# Shaping a nanobody against an Lrp/AsnC family regulator

The surface this nanobody covers combines a methionine-bearing N-terminal segment, hydrophobic side chains on and around helices, and a loop near the C-terminus, with acidic residues scattered among them. It belongs to the target, an Lrp/AsnC family transcriptional regulator from Halobacteria, and the sequence shown may be just one domain.

Target sequence: MDMANIRLNDADEAILQHLRDGRVTAAFLAKRTDWEREYLTQRLIRLDEHDLVQNLEGVGLYELLDEPVQA

Starting nanobody: EVQLVESGGGVVQPGGSLRLSCAASGFTISLRTMYWYRQAAGIERELIAAITKGGNIEYVDSVKGRFTISRDNSENTMYLQMNSLRAEDTGLYYCARLGLLFGPTPIEVVIIWGQGTLVTVSS

Folding the sequences together gives this model.
Amino acid sequence: MDMANIRLNDADEAILQHLRDGRVTAAFLAKRTDWEREYLTQRLIRLDEHDLVQNLEGVGLYELLDEPVQA
Amino acid sequence: EVQLVESGGGVVQPGGSLRLSCAASGFTISLRTMYWYRQAAGIERELIAAITKGGNIEYVDSVKGRFTISRDNSENTMYLQMNSLRAEDTGLYYCARLGLLFGPTPIEVVIIWGQGTLVTVSS
Repeated sequence: MDMANIRLNDADEAILQHLRDGRVTAAFLAKRTDWEREYLTQRLIRLDEHDLVQNLEGVGLYELLDEPVQA
Repeated sequence: EVQLVESGGGVVQPGGSLRLSCAASGFTISLRTMYWYRQAAGIERELIAAITKGGNIEYVDSVKGRFTISRDNSENTMYLQMNSLRAEDTGLYYCARLGLLFGPTPIEVVIIWGQGTLVTVSS
């Protein structure tokens, strides 16, 4: 049971930084990053499982679940 | 402001029961995966139970069958029913959720938790 021990990699960082600007899809992110769509989809699913992002209507449109908090 | 407040801890004999509460404010508990952790003296904080927003529940083996996690969405509160308590269950109990801390790169996943509630199992 490791659900609270999520570690972010470089792809996760890129996904979350794009999400600060608005909703994204894996396809959109693939156009804006160096990662493949399938890999980005896997990362988005993992982030959603940990309630860091949410999949709107289950259609692959993602947004941040909380508003970003600055340090 | 996101806040978690644990309560319901106390002193019980082995074999006894306690129900812990985790009152949430600043967010809706039913829209989040929520966790219970505990910490015994000299040991790192240990994840013991989780309930997802979809209602899926997981326990570590050491508490499975004895502890039951639940929530009351109308009160925005999560519970941990602890039965058949043992001396090794003694510790400080926390509820928690994940959050994100944006700042200088990299982004950090953080754990948001409360102050804890003390459970002591002794004869």

All structures and binding outcomes here are computed, so experiments might show something different. Numbering is sequential along each chain, and residues belong to the binder unless marked as the target's. Each trial modifies the best design so far, called the parent sequence.

## Trial 1: Y59H

Y59, in CDR2, only grazes target M1. What does Y59H do to the binder's predicted affinity?

Result: Nothing meaningful; predicted affinity holds steady, and the parent sequence stays. Histidine makes no lasting target contact, which suggests that the tyrosine's light touch contributes little.

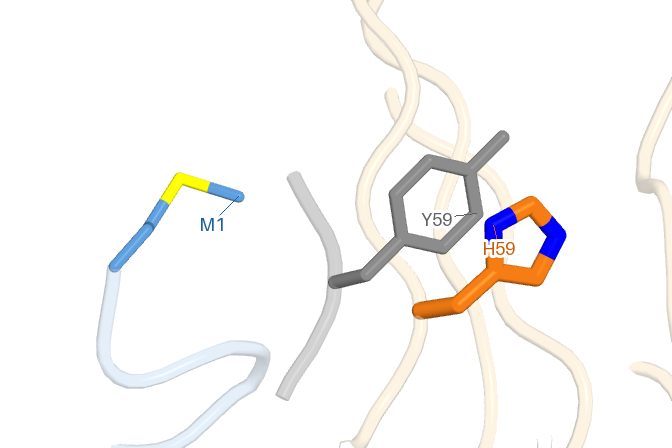
Y59H beside target M1, with the old side chain in gray, the new one in orange and the target in blue. Here and below, any dashes link polar atoms that lie close in one sampled model; the text counts only contacts that most of the models share.

## Trial 2: F102Y

F102, in CDR3, rests against target R20, L64 and P68, and forms backbone hydrogen bonds with target V69 and A71. Should F102Y be considered a gain-of-binding variant?

Result: No, it is predicted to lose binding, so F102 stays. The variant cannot be placed with confidence. One possibility is that the added hydroxyl is hard to accommodate in a closely packed site.

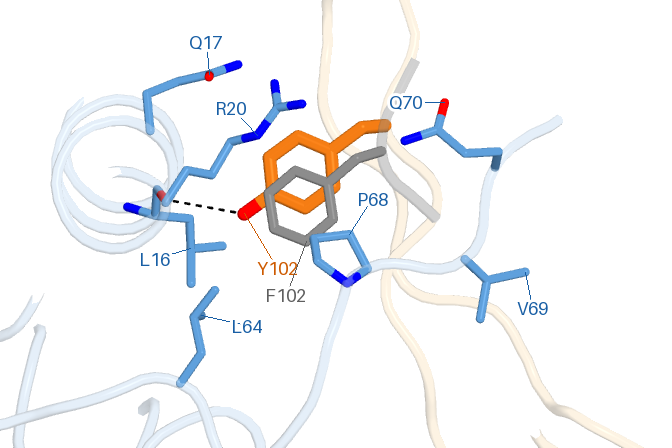
F102Y among target L16, Q17, R20, L64, P68, V69 and Q70.

## Trial 3: Y59L

This substitution puts an aliphatic side chain where Y59 brushes target M1. What's the binding verdict on Y59L?

Result: Indifferent: no real change is predicted, and Y59 remains. Leucine brushes the same methionine, so the aromatic ring appears dispensable for this contact.

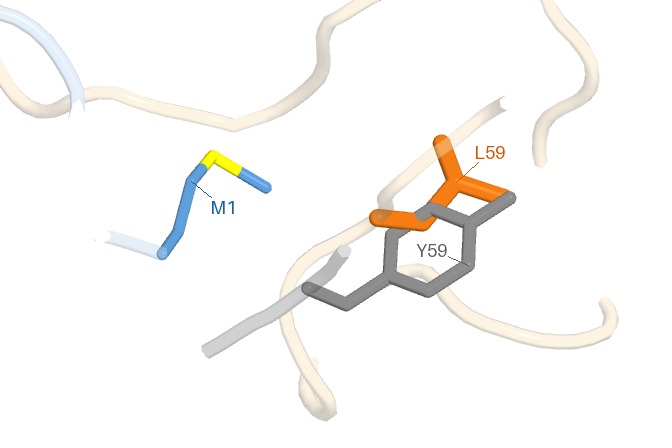
Y59L beside target M1.

## Trial 4: G99L

G99, in CDR3, makes marginal contact with target L52. What does G99L do to affinity?

Result: Computed affinity holds steady, and glycine is kept. Leucine reaches toward target D66 and V69 but only skims them, probably burying too little surface to matter.

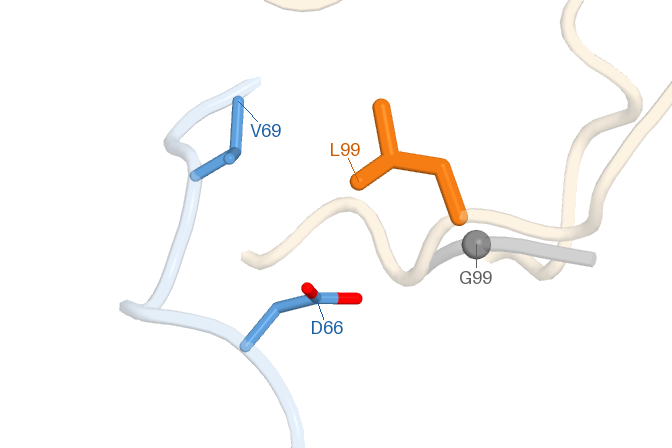
G99L with target D66 and V69.

## Trial 5: L31K

L31, in CDR1, has no persistent target contact. Is L31K a gain-of-binding variant?

Result: No, the predicted effect is neutral, and L31 stays. Lysine finds no partner either, so its positive charge seems to go unused.

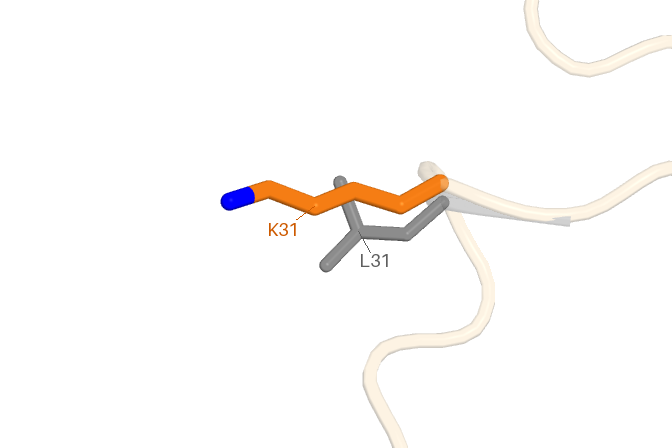
L31K, with no target residue close enough to be drawn.

## Trial 6: L100W

L100, in CDR3, nestles against target L16 and L52. What's the binding verdict on L100W?

Result: Unfavorable: predicted binding is weaker, and leucine is retained. No reliable pose emerges to show new contacts. The bulky indole may simply exceed the space beside the target's leucines.

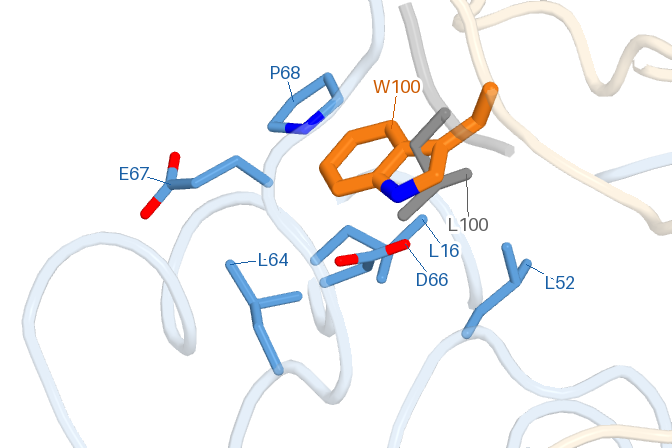
L100W among target L16, L52, L64, D66, E67 and P68.

## Trial 7: P106K

P106, in CDR3, lightly touches target E13. What does P106K do to affinity?

Result: It raises predicted affinity, and K106 enters the parent sequence. Lysine also touches target E13 only lightly, while T105 loses its packing and I107 its backbone hydrogen bond with that glutamate. The contacts therefore do not explain the gain. Longer-range attraction between opposite charges, or a loop freed from proline's constraint, could contribute.

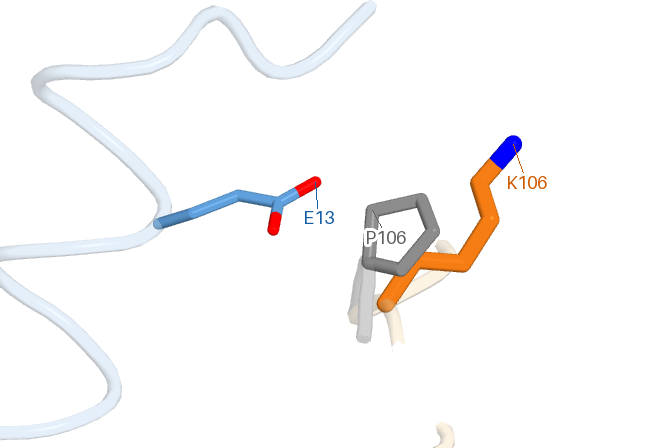
P106K beside target E13.

## Trial 8: I112L

I112, in CDR3, makes no sustained contact with the target. Should I112L count as a gain-of-binding variant?

Result: No, modelled binding is about the same, and the substitution is not kept. Leucine likewise stays clear of the target, which probably makes the change in branching unimportant here.

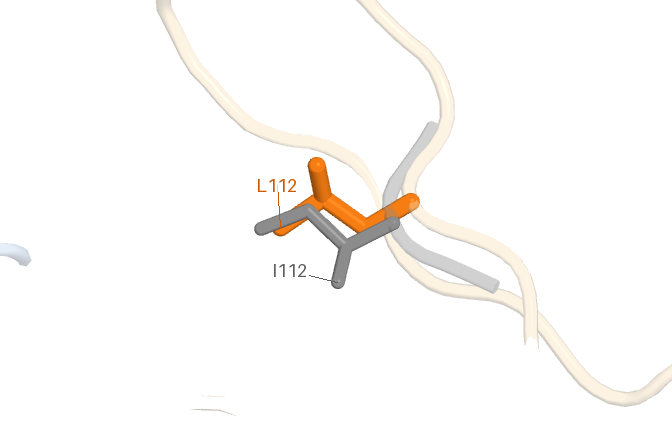
I112L, with no target residue near enough to show.

## Trial 9: A50V

A50, in CDR2, just reaches target M1 in the current parent sequence. What's the binding verdict on A50V?

Result: Indifferent: predicted binding hardly moves, and A50 remains. Valine does pack against target M1, but a chain terminus may be too mobile to reward the closer fit.

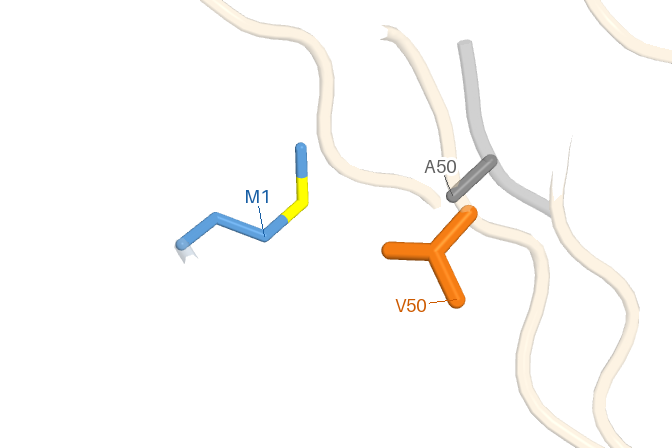
A50V beside target M1.

## Trial 10: I29F and E108S

I29, in CDR1, has no stable target contact, and E108, in CDR3, grazes target L8. What do I29F and E108S together do to affinity?

Result: Nothing meaningful is predicted, and neither is carried forward. F29 stays off the target, and S108 still grazes target L8. L31 gains packing with target L65 and I107 regains its backbone hydrogen bond to target E13, a reminder that extra contacts need not improve a design.

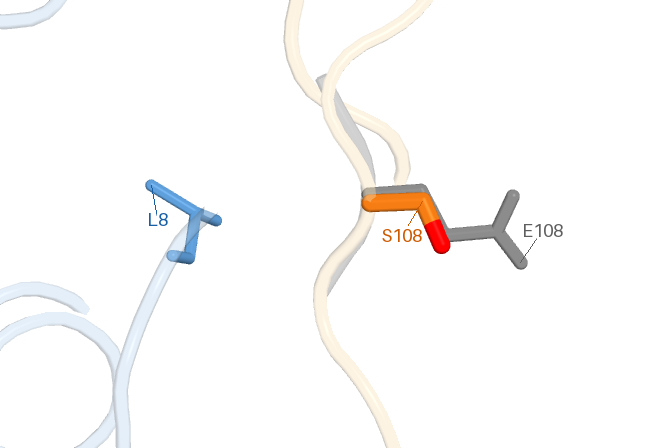
E108S beside target L8.

## Trial 11: L100I and K106P

L100 lies against target L16 and L52, while K106 skims target E13. Is L100I with the reversion K106P a gain-of-binding variant?

Result: No, it loses predicted binding, and the parent sequence stands. I100 packs with target L52 but no longer with target L16, and P106 skims target E13. L98 leaves target H50, while R32 gains a hydrogen bond to the backbone of target L65. Undoing the earlier lysine gain could explain the loss, so isoleucine's share is uncertain.

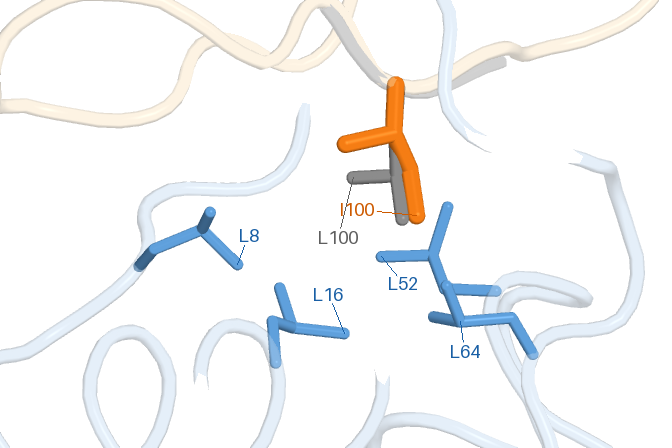
L100I among target L8, L16, L52 and L64.

## Trial 12: A50P and I107L

A50 brushes target M1, and I107, in CDR3, spans target L8, E13, L16 and Q17. What's the binding verdict on A50P with I107L?

Result: Unfavorable: computed binding weakens, and both are dropped. L107 keeps only target L16 and Q17. P50 still brushes target M1, but framework L47 loses its packing there. New contacts of L98 with target I6 and L101 with target V69 apparently do not compensate. Leucine may fit less well, or proline may distort its strand; the pair leaves this unresolved.

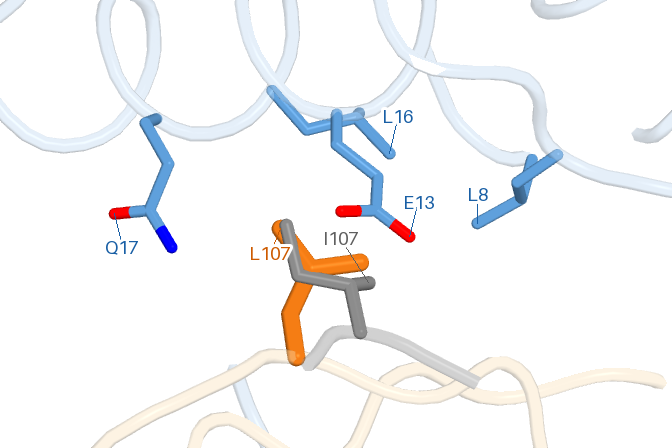
I107L among target L8, E13, L16 and Q17.

## Trial 13: L100I and K106G

L100 contacts target L16 and L52, and K106 sits at the edge of target E13. What do L100I and K106G do to affinity?

Result: They lower predicted affinity and are not kept. I100 retains both leucine contacts and adds a backbone hydrogen bond with target V69, while G106 has no steady partner. Losing lysine is a plausible cause, as in trial 11, but both variants also contain L100I.

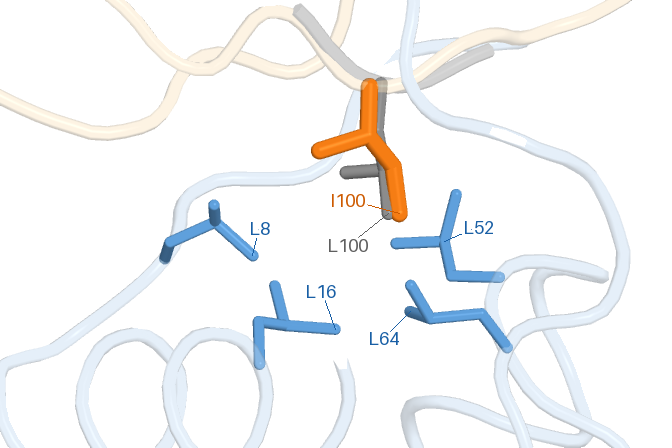
L100I with target L8, L16, L52 and L64.

## Trial 14: K53R

K53, in CDR2, forms salt bridges with target D48 and D51. Should K53R be considered a gain-of-binding variant?

Result: No, it is predicted to be neutral, and K53 stays. Arginine keeps both bridges and packs against target D51, while L101 gains contact with target V69. Either positive side chain seems to serve this acidic pair.

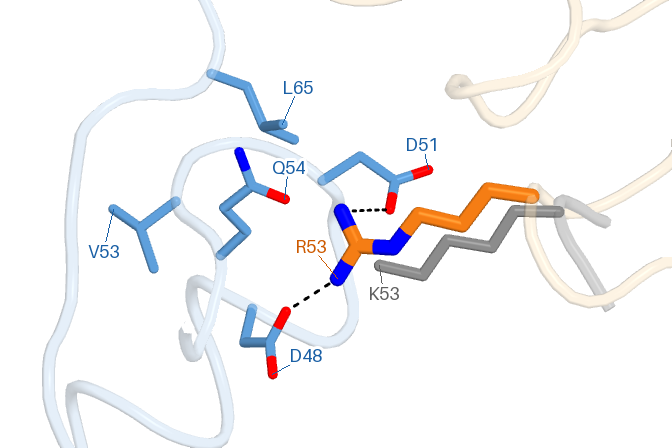
K53R with target D48, D51, V53, Q54 and L65.

## Trial 15: R97K

R97, at the base of CDR3, forms a salt bridge with target D66. What's the binding verdict on R97K?

Result: Favorable: predicted binding is stronger, and K97 joins the parent sequence. The bridge persists. R32 gains packing with target D51, and L100 gains a backbone hydrogen bond with target V69. L98 shifts from target H50 to target M3, and F102 loses target L64. The slimmer lysine may let the loop settle better while preserving the charge pair.

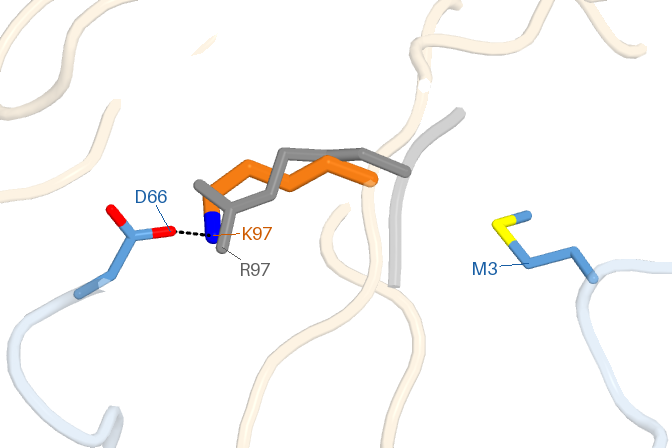
R97K with target M3 and D66.

## Trial 16: T33F and F102L

T33, in CDR1, hydrogen-bonds to target D51 through both side chain and backbone. F102 now lies against target L16, Q17, R20 and P68. What do T33F and F102L do to affinity?

Result: They lower predicted affinity sharply, and both are discarded. L102 merely grazes target R20 and L64. F33 packs with target M1 and H50 but keeps only the backbone bond to target D51. R32 and K97 lose their bridges to target D66, and L100 loses its bond to target V69.

New contacts link E1 to target Q70, V2 to target P68 and R32 to target E67, suggesting a shifted binder. Added bulk at position 33, the missing ring at 102, or both could be responsible.

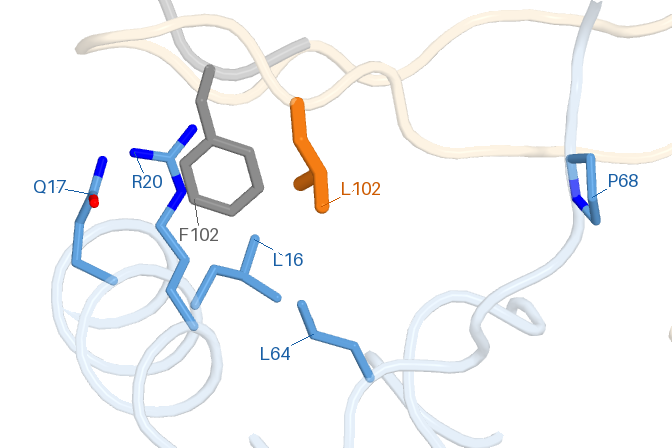
F102L among target L16, Q17, R20, L64 and P68.

## Trial 17: L98P and I112L

In CDR3, L98 rests on target M3, and I112 now meets target V69. Is L98P with I112L a gain-of-binding variant?

Result: Yes, it gains predicted binding, and both enter the parent sequence. P98 lightly touches target M3, H50 and D51, and L112 keeps the packing with target V69. L31 gains target L65, while T33 loses its side-chain hydrogen bond to target D51.

These contacts offer no clear explanation, though proline may stiffen the loop in a useful shape. I112L alone is neutral in trial 8, but that position is off the target there, so proline cannot take sole credit.

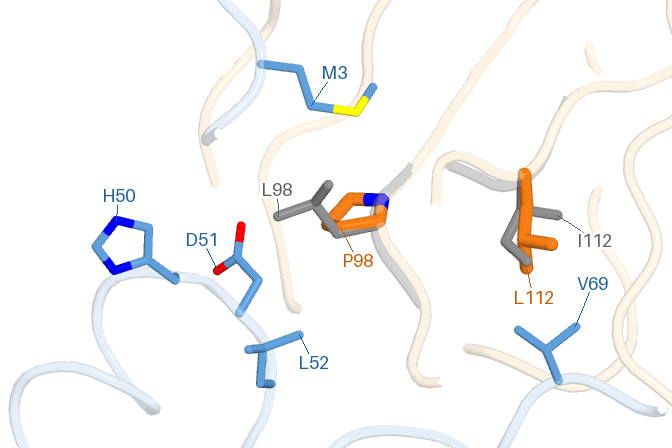
L98P and I112L with target M3, H50, D51, L52 and V69.

## Trial 18: L31K

L31 now leans against target L65. What's the binding verdict on L31K in this setting?

Result: Indifferent: no real change is predicted, and leucine stays. Lysine maintains the contact, probably through the hydrocarbon part of its side chain.

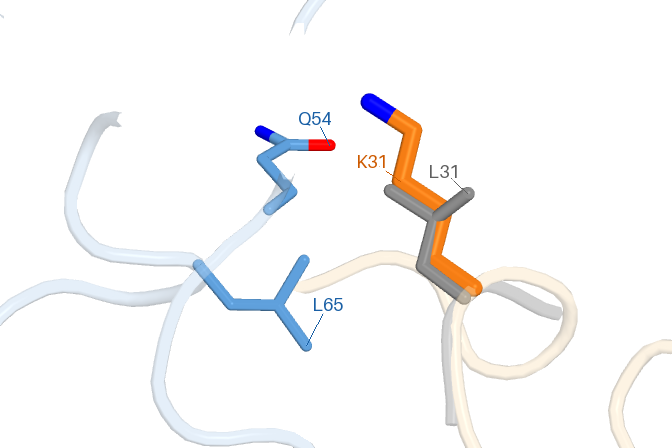
L31K with target Q54 and L65.

## What this target wants from a binder

The best design comes from trial 17 and carries R97K, L98P, P106K and I112L. It is predicted to bind far better than the starting nanobody, with a confidently modelled interface.

Final nanobody: EVQLVESGGGVVQPGGSLRLSCAASGFTISLRTMYWYRQAAGIERELIAAITKGGNIEYVDSVKGRFTISRDNSENTMYLQMNSLRAEDTGLYYCAKPGLLFGPTKIEVVILWGQGTLVTVSS

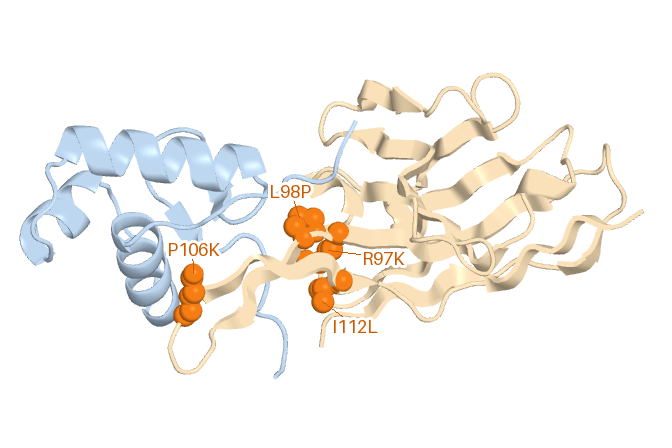
The whole final complex, with the target in pale blue, the binder in pale orange and the side chains that differ from the start as orange spheres.

The predictions favor a closely fitted hydrophobic CDR3. Leucine at 100 meets target L16 and L52, phenylalanine at 102 covers target L16, Q17, R20 and P68, and isoleucine at 107 spans target L8, E13, L16 and Q17. V109 extends this patch to target I6, and L101 and L112 meet target V69. Y35, Y37 and L47 cover the target's N-terminus, although their own side chains go untested.

Positive charge is favored near the target's acidic residues. Lysine is preferred to arginine at 97, where it joins R32 at target D66, and to proline at 106, near target E13. Either lysine or arginine suits position 53. P98 and L112 are favored as a pair, while the single substitutions at 31, 50, 59 and 99 make little predicted difference.

The predictions argue against tryptophan at 100 and tyrosine at 102. They also disfavor L100I combined with loss of K106, A50P with I107L, and especially T33F with F102L.